# Fitting a minibinder to Ancylostoma fatty-acid and retinol-binding protein 1

The binder covers a broad, mostly helical surface of Ancylostoma fatty-acid and retinol-binding protein 1, where aliphatic and aromatic side chains are interspersed with charged ones. It is a 64-residue minibinder with three helices.

Target sequence: MLEPLEAMPERLKTFLTGLSDQERAVMEEVFMKNLGKYKSYEEVKAAVEAKSPELAAKLYQPTSWLDEKAAALGPEARAYYNAMEERARRYQAYFYTGKRPTDAELKQSMVEDVNGYRALSAAGKADFQKQFPVLAKFLGSDEFYKEVQAWG

Starting binder: MTEEEKEEIVKDLKKVIKKSVKAGSSDENQELALIDLGAVAYKHGVPDKETLFAFLDQVLKASS

Here is the predicted structure of the unmutated complex.
């Protein structure tokens, strides 16, 4: 258990190690046994809250490691991050209709993320790189760009 | 979501965890792990972090 978690961000590790057996059972019931039976994100959240207020408090925290990193970005890089996040959120409605994004939709989303990064000014790229050095490496990679364009 | 689809998600997450353990726990490797988890979610249409965490919990339970 601990060995697989050593490589994970501290907040995720703390969450997973802090779950009681009862909280794990609620997670399994809602997200595994009943996956796809809810009509919206809000309905899932309400079900968790009703079954375990303690789990809901841990799971639906208003801030995350990603939110803290994004908050440290200057305006240009933050606008890029927000656009990327917005594209990712579009797939939430697909899930609740029993669908998944098409391969073409996934490709287009990734192309937009790569092109958006490459359009950042040098200062914007440096700002983004400071907070997300690994992600910036992928988004700025000519090899990754060619791979995404060839996806098909 | 079918049981086959859930199994594929769990399978892909196991690969991410194995890669992450092999790479170690540096700040950059932790970021890479999050990127890899996000890529699995993106590939399979997992809509939010909460659902992804539940799948990750399933993987970790199976490892104990």
């Amino acid at each position: 258990m601990l060995e697989p978690l050593e490589a994970m961000p501290e907040r995720l590790k703390t969450f997973l190690t802090g779950l009681s057996d009862q909280e794990r059972a609620v997670m399994e019931e809602v997200f595994m046994k009943n996956l796809g039976k809810y009509k919206s994100y809000e309905e899932v959240k309400a079900a968790v809250e009703a079954k375990s207020p303690e789990l809901a408090a841990k799971l639906y925290q208003p801030t995350s490691w990603l939110d803290e990193k994004a908050a440290a970005l200057g305006p240009e890089a933050r606008a890029y991050y927000n656009a990327m996040e917005e594209r990712a959120r579009r797939y939430q409605a697909y899930f609740y209709t029993g669908k998944r994004p098409t391969d073409a939709e996934l490709k287009q989303s990734m192309v937009e993320d790569v092109n958006g990064y490459r359009a950042l000014s040098a200062a914007g790229k440096a700002d983004f790189q400071k907070q997300f050095p690994v992600l910036a490496k992928f988004l700025g990679s000519d090899e990754f760009y060619k791979e995404v364009q060839a996806w098909g | 979501m079918t049981e086959e689809e859930k199994e594929e998600i769990v399978k892909d997450l196991k690969k991410v965890i194995k890669k992450s353990v092999k790479a170690g726990s540096s700040d950059e490797n932790q970021e890479l792990a999050l990127i890899d988890l996000g890529a699995v979610a993106y590939k399979h249409g997992v809509p939010d972090k909460e659902t992804l965490f539940a799948f990750l919990d399933q993987v970790l339970k199976a490892s104990s």

Nothing here is measured in a lab: both the structures and the effects on binding are computed. Each design changes the binder and is compared with the parent, the best design so far.

## Helix 2 and its neighbours

How does Q30L/Y42I/D48P alter the interaction with the target?

Prediction: it enhances it. In helix 2, Gln30 lies against the target's Met8 and Pro9, whereas Leu30 touches Pro9 and Trp65. Position 42 moves from the target's Met110 to Leu106. In helix 3, Pro48 gives up aspartate's contact with Tyr41 and hydrogen bond to Tyr96, resting instead on the target's Gln92 and Phe95. Nonpolar side chains may suit these patches, but the pose also shifts, and no single change can take the credit. All three carry forward.

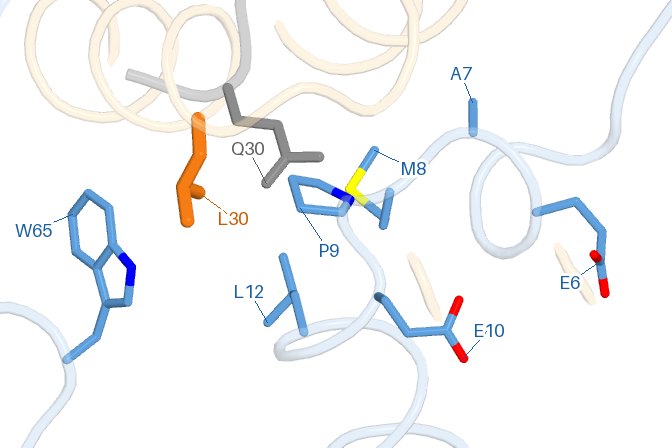
Q30L near the target's Met8, Pro9 and Trp65, with the old side chain gray, the new one orange and target residues blue. The close-ups each come from a single predicted structure, whose polar contacts are dashed; the description keeps to bonds found in a majority of the models.

True or false: would S20T/N29T outperform the parent?

Prediction: true, it would. Ser20 in helix 1 only grazes the target, and Asn29 in helix 2 has no lasting contact. Both threonines reach the target's Pro9, and Thr20 also meets Met8. Their methyl groups plausibly suit this nonpolar spot, though their contributions cannot be separated. The pair joins the parent.

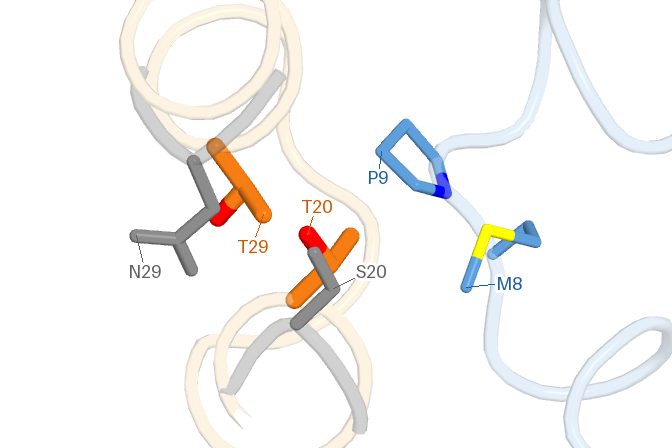
S20T/N29T beside the target's Met8 and Pro9.

## The loops and the binder's ends

Suppose M1R/P47N/L60Y were present: would this be a poorer binder?

Prediction: no, about as good as before. Arg1 loses methionine's contacts with the target's Leu35 and Gly36. In the loop before helix 3, Asn47 touches the target's Phe95 and Tyr96, as proline does. Tyr60 keeps leucine's contact with Arg24 but loses Leu16. The parent stays.

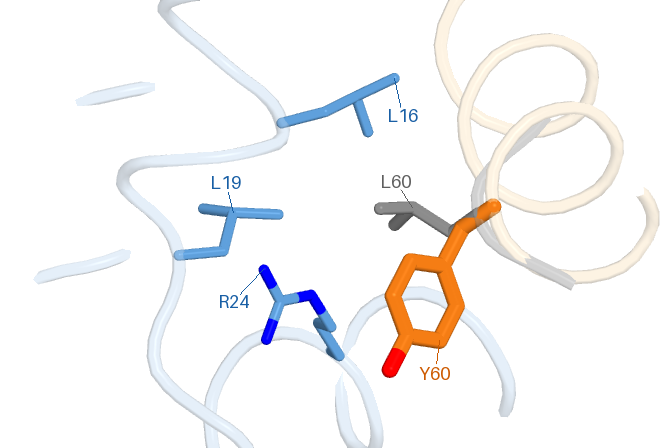
L60Y near the target's Leu16, Leu19 and Arg24.

Does S26G improve binding, or is it a liability?

Prediction: neither, it is neutral. Serine and glycine alike only brush the target's Pro9 from the loop before helix 2, so there seems little to lose. Ser26 remains.

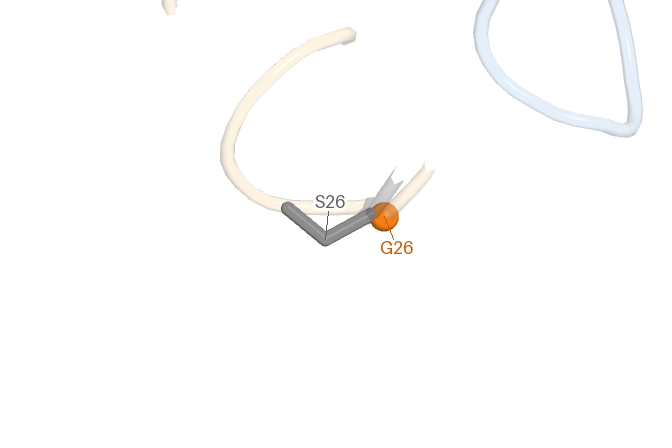
S26G, with no target residue close enough to draw.

Does K61F outperform the parent?

Prediction: no, they perform alike. Lys61, near the end of helix 3, forms a salt bridge with the target's Glu28, while phenylalanine finds no stable partner. The bridge appears dispensable, but the change is not adopted.

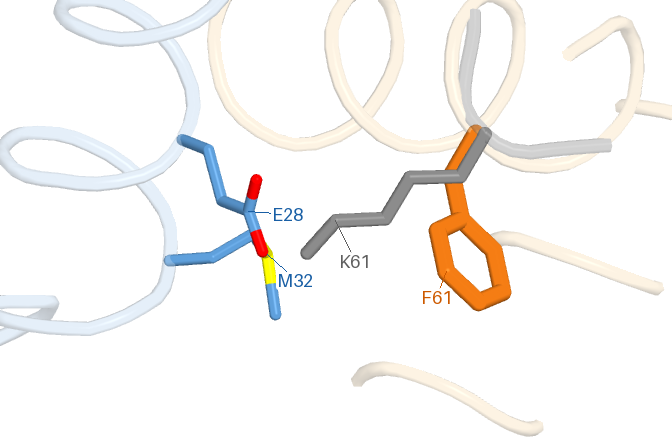
K61F near the target's Glu28 and Met32.

## Along the first two helices

If D27V were adopted, would it be worth keeping?

Prediction: no, binding declines sharply. Asp27 sits at the start of helix 2, against the target's Trp65. With valine, the complex cannot be modelled reliably, so there are no new contacts to interpret. Aspartate often stabilizes a helix's first turn, which might matter here.

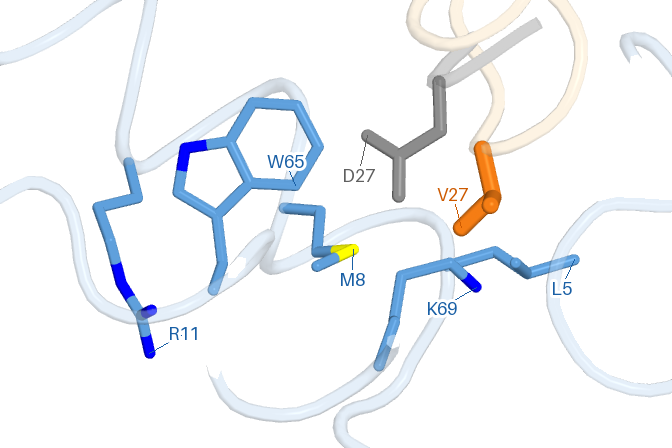
D27V near the target's Arg11, Trp65 and Lys69.

What does K6H/I42V do to the interaction?

Prediction: it leaves it essentially unaltered. In helix 1, Lys6 hydrogen-bonds to the backbone of the target's Lys33; histidine bonds to Met32's backbone instead and leans on that residue. Val42, though smaller than isoleucine, still reaches the target's Leu106. Similar contacts may explain the tie, and the parent stands.

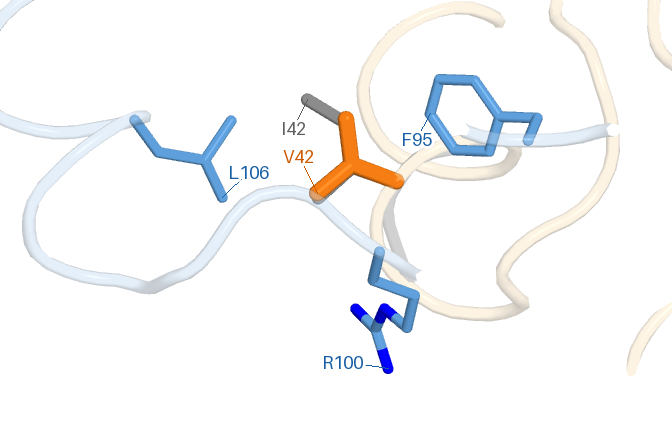
I42V near the target's Phe95, Arg100 and Leu106.

True or false: would D27L beat the parent?

Prediction: false, it would badly underperform. Leucine loses aspartate's contact with the target's Trp65 and scarcely reaches Ala7. The pose shifts, and the binder's Thr20 leaves Pro9. With both valine and leucine faring poorly, this position seems to favor aspartate's charge or polarity over a greasy side chain.

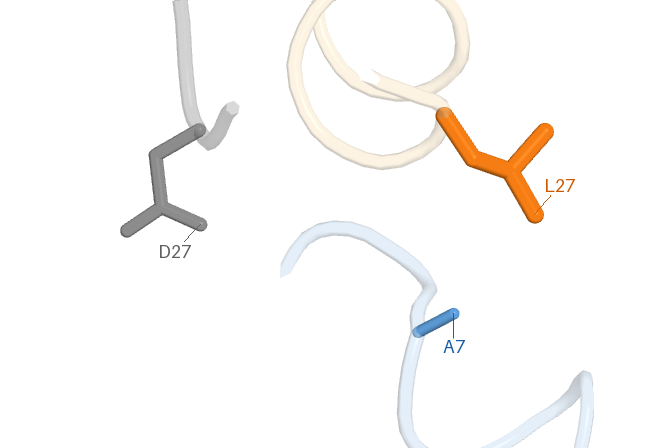
D27L near the target's Ala7, with the old binder laid onto the new pose.

Suppose K43L were present: would binding be poorer?

Prediction: yes, much poorer. Lys43, late in helix 2, hydrogen-bonds through its backbone to the target's Arg100. The leucine variant yields no trustworthy pose. Leucine has the same backbone groups, so that bond alone does not explain the loss.

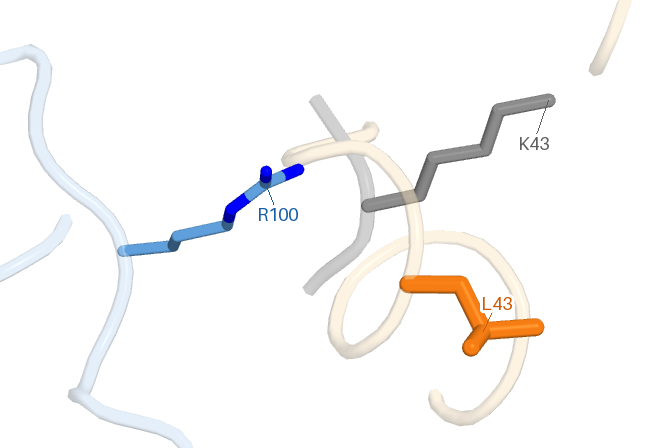
K43L near the target's Arg100, with the variant laid onto the parent's pose.

## The faces of helices 2 and 3

Is D57Y a help to binding or a liability?

Prediction: it improves binding. Asp57 in helix 3 lies against the target's Glu28, placing like charges together. Tyrosine hydrogen-bonds to that glutamate and also reaches Met27 and Met32. Relieving repulsion while covering nonpolar surface probably helps. Elsewhere, the binder's Asp27 gains a salt bridge with the target's Lys69. Tyr57 carries forward.

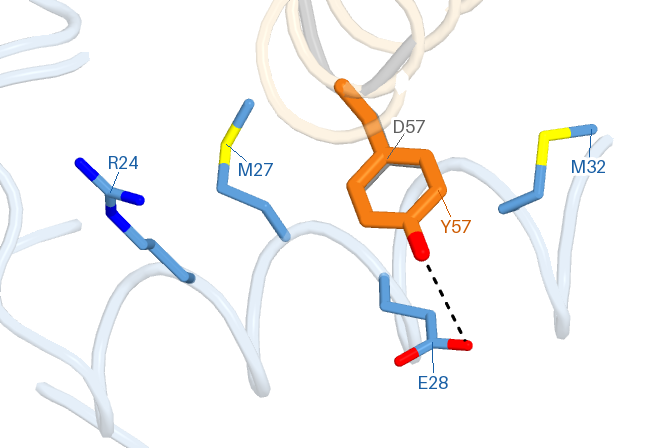
D57Y among the target's Arg24, Met27, Glu28 and Met32.

Does the E31P variant outperform this parent?

Prediction: no, it falls far behind. Glu31 in helix 2 touches the target's Trp65, Phe132 and Val134, and hydrogen-bonds to the backbone of Val134 and Leu135. Proline meets Val134 and Phe138 but makes none of those bonds. Their loss, perhaps with strain from proline inside a helix, is a likely cause.

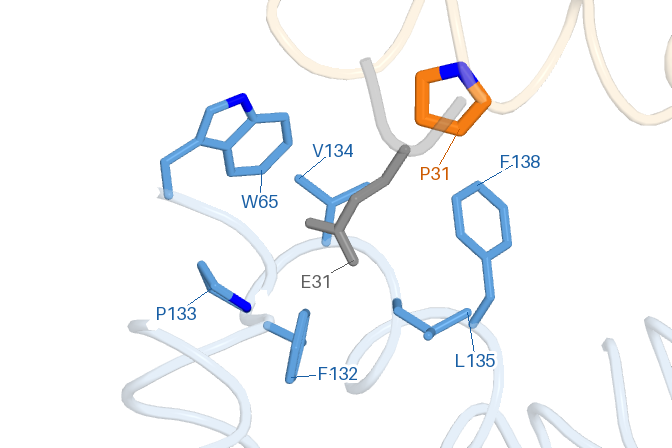
E31P near the target's Trp65, Phe132, Val134, Leu135 and Phe138.

Would A62S be worth keeping?

Prediction: not especially, as binding barely changes. Ala62, at the tip of helix 3, skims the target's Glu3 and Pro4, and serine skims only Pro4. The position looks peripheral, and alanine stays.

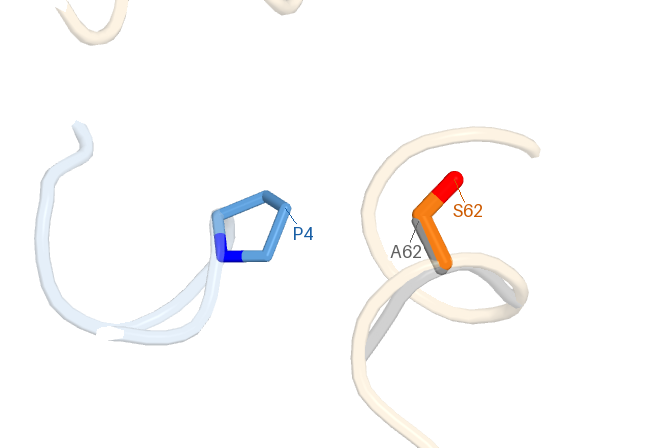
A62S near the target's Pro4.

How does K49Y/E50A/A62L affect the interaction?

Prediction: it greatly diminishes it. Early in helix 3, Tyr49 keeps lysine's contact with the target's Tyr41 but loses Gln92, including a backbone hydrogen bond. Glu50 touches the target's Val44 and hydrogen-bonds to Tyr96 and the Gly36 backbone; alanine merely brushes Phe31 and Leu35. Leu62 remains as marginal as alanine. The lost polar contacts are plausible culprits, though no change is tested alone.

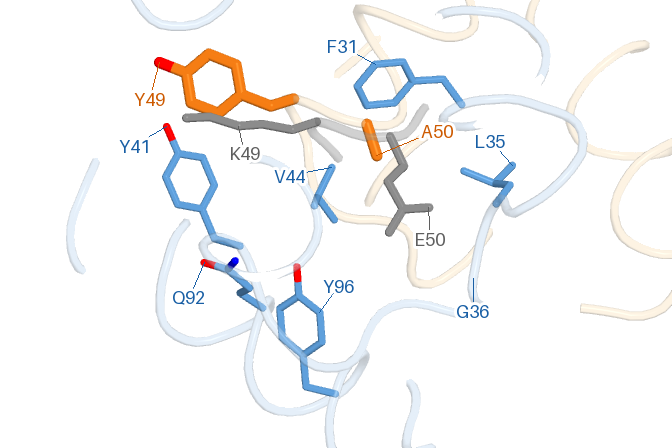
E50A and K49Y near the target's Gly36, Tyr41, Val44, Gln92 and Tyr96.

True or false: would L32Y surpass the parent?

Prediction: false, the two would tie. Leu32 in helix 2 rests on the target's Val134. Tyrosine keeps that contact, adds Phe138 and hydrogen-bonds to Lys137. The contacts do not explain why this brings no gain, and leucine is retained.

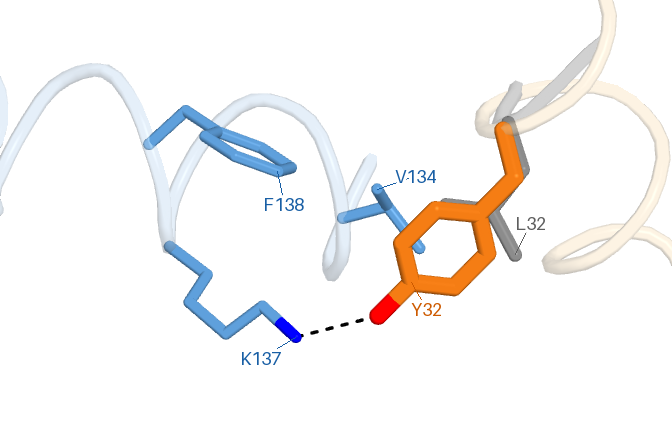
L32Y beside the target's Val134, Lys137 and Phe138.

Suppose L32Q/P48D/Y57V were present: would the binder be poorer?

Prediction: yes, far poorer. Gln32 keeps the target's Val134 and adds Phe138. Asp48 leaves Gln92 and Phe95 for its original partners, Tyr41 and Tyr96. Val57 abandons tyrosine's Met27, Glu28 and Met32 for the target's Phe15, Leu19 and Arg24, and the pose shifts. Losing Tyr57, helpful on its own, probably contributes, but the blame cannot be divided.

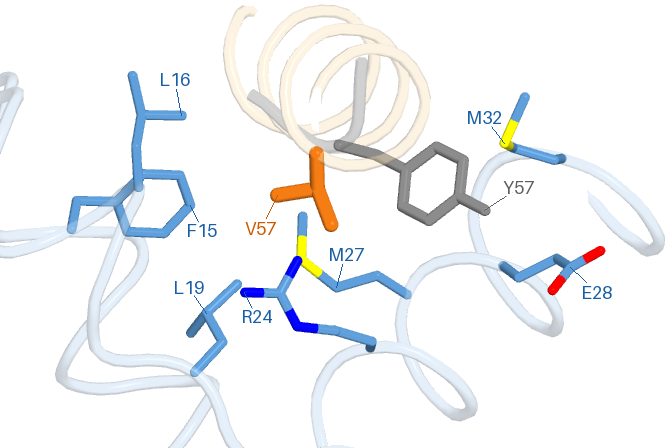
Y57V near the target's Phe15, Leu19, Arg24, Met27, Glu28 and Met32.

## Helix 1 and the target's N-terminus

Does V21L improve binding or hinder it?

Prediction: neither. Val21 touches the target's Pro4 and Ala7, and leucine adds Met8. Meanwhile, the binder's Ile17 loses Pro4 and Thr20 loses Pro9, which may offset the addition. Valine stays.

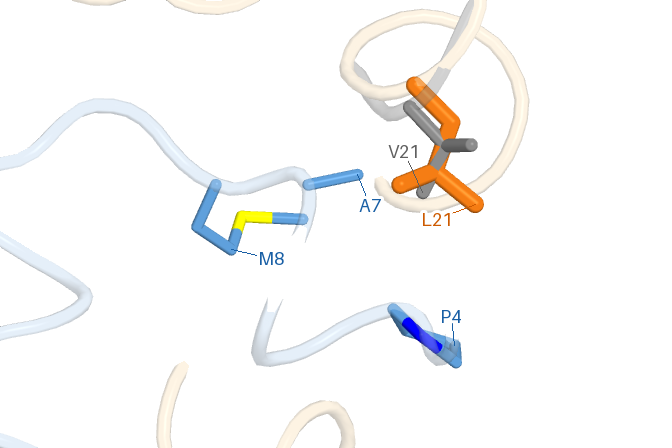
V21L near the target's Pro4, Ala7 and Met8.

## What this target wants

The best design carries S20T/N29T/Q30L/Y42I/D48P/D57Y. It is predicted to bind far better than the start, with a confidently modelled interface.

Final binder: MTEEEKEEIVKDLKKVIKKTVKAGSSDETLELALIDLGAVAIKHGVPPKETLFAFLYQVLKASS

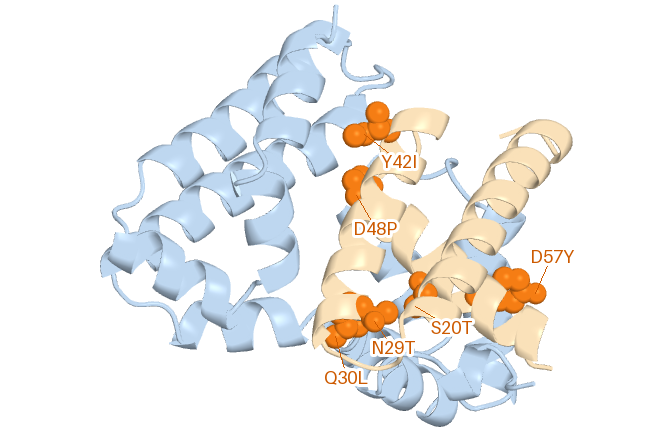
The final complex, with the target pale blue, the binder pale orange and side chains that differ from the start as orange spheres.

The predictions favor nonpolar cover for the target's Met8, Pro9 and Trp65, supplied by Thr20, Thr29 and Leu30, together with Ile42 against Leu106 and Pro48 against Phe95. These gains come in groups. The clearest individual preference is for tyrosine over aspartate at 57, where the ring meets the target's Met27 and Met32 and the side chain bonds to Glu28. The binder's Phe53 and Leu56, never varied, fill the hydrophobic patch around the target's Phe15.

The predictions also favor keeping the binder's charged anchors: Asp27 by the target's Lys69, Glu31 against the Val134 and Leu135 backbone, Lys43 for unclear reasons and, less certainly, Lys49 and Glu50. Avoid aliphatic replacements at 27, leucine at 43, proline at 31 and the combined loss of Lys49 and Glu50. Positions 21, 26, 32, 61 and 62 tolerate the single changes tried, but extra contacts alone do not guarantee better predicted binding.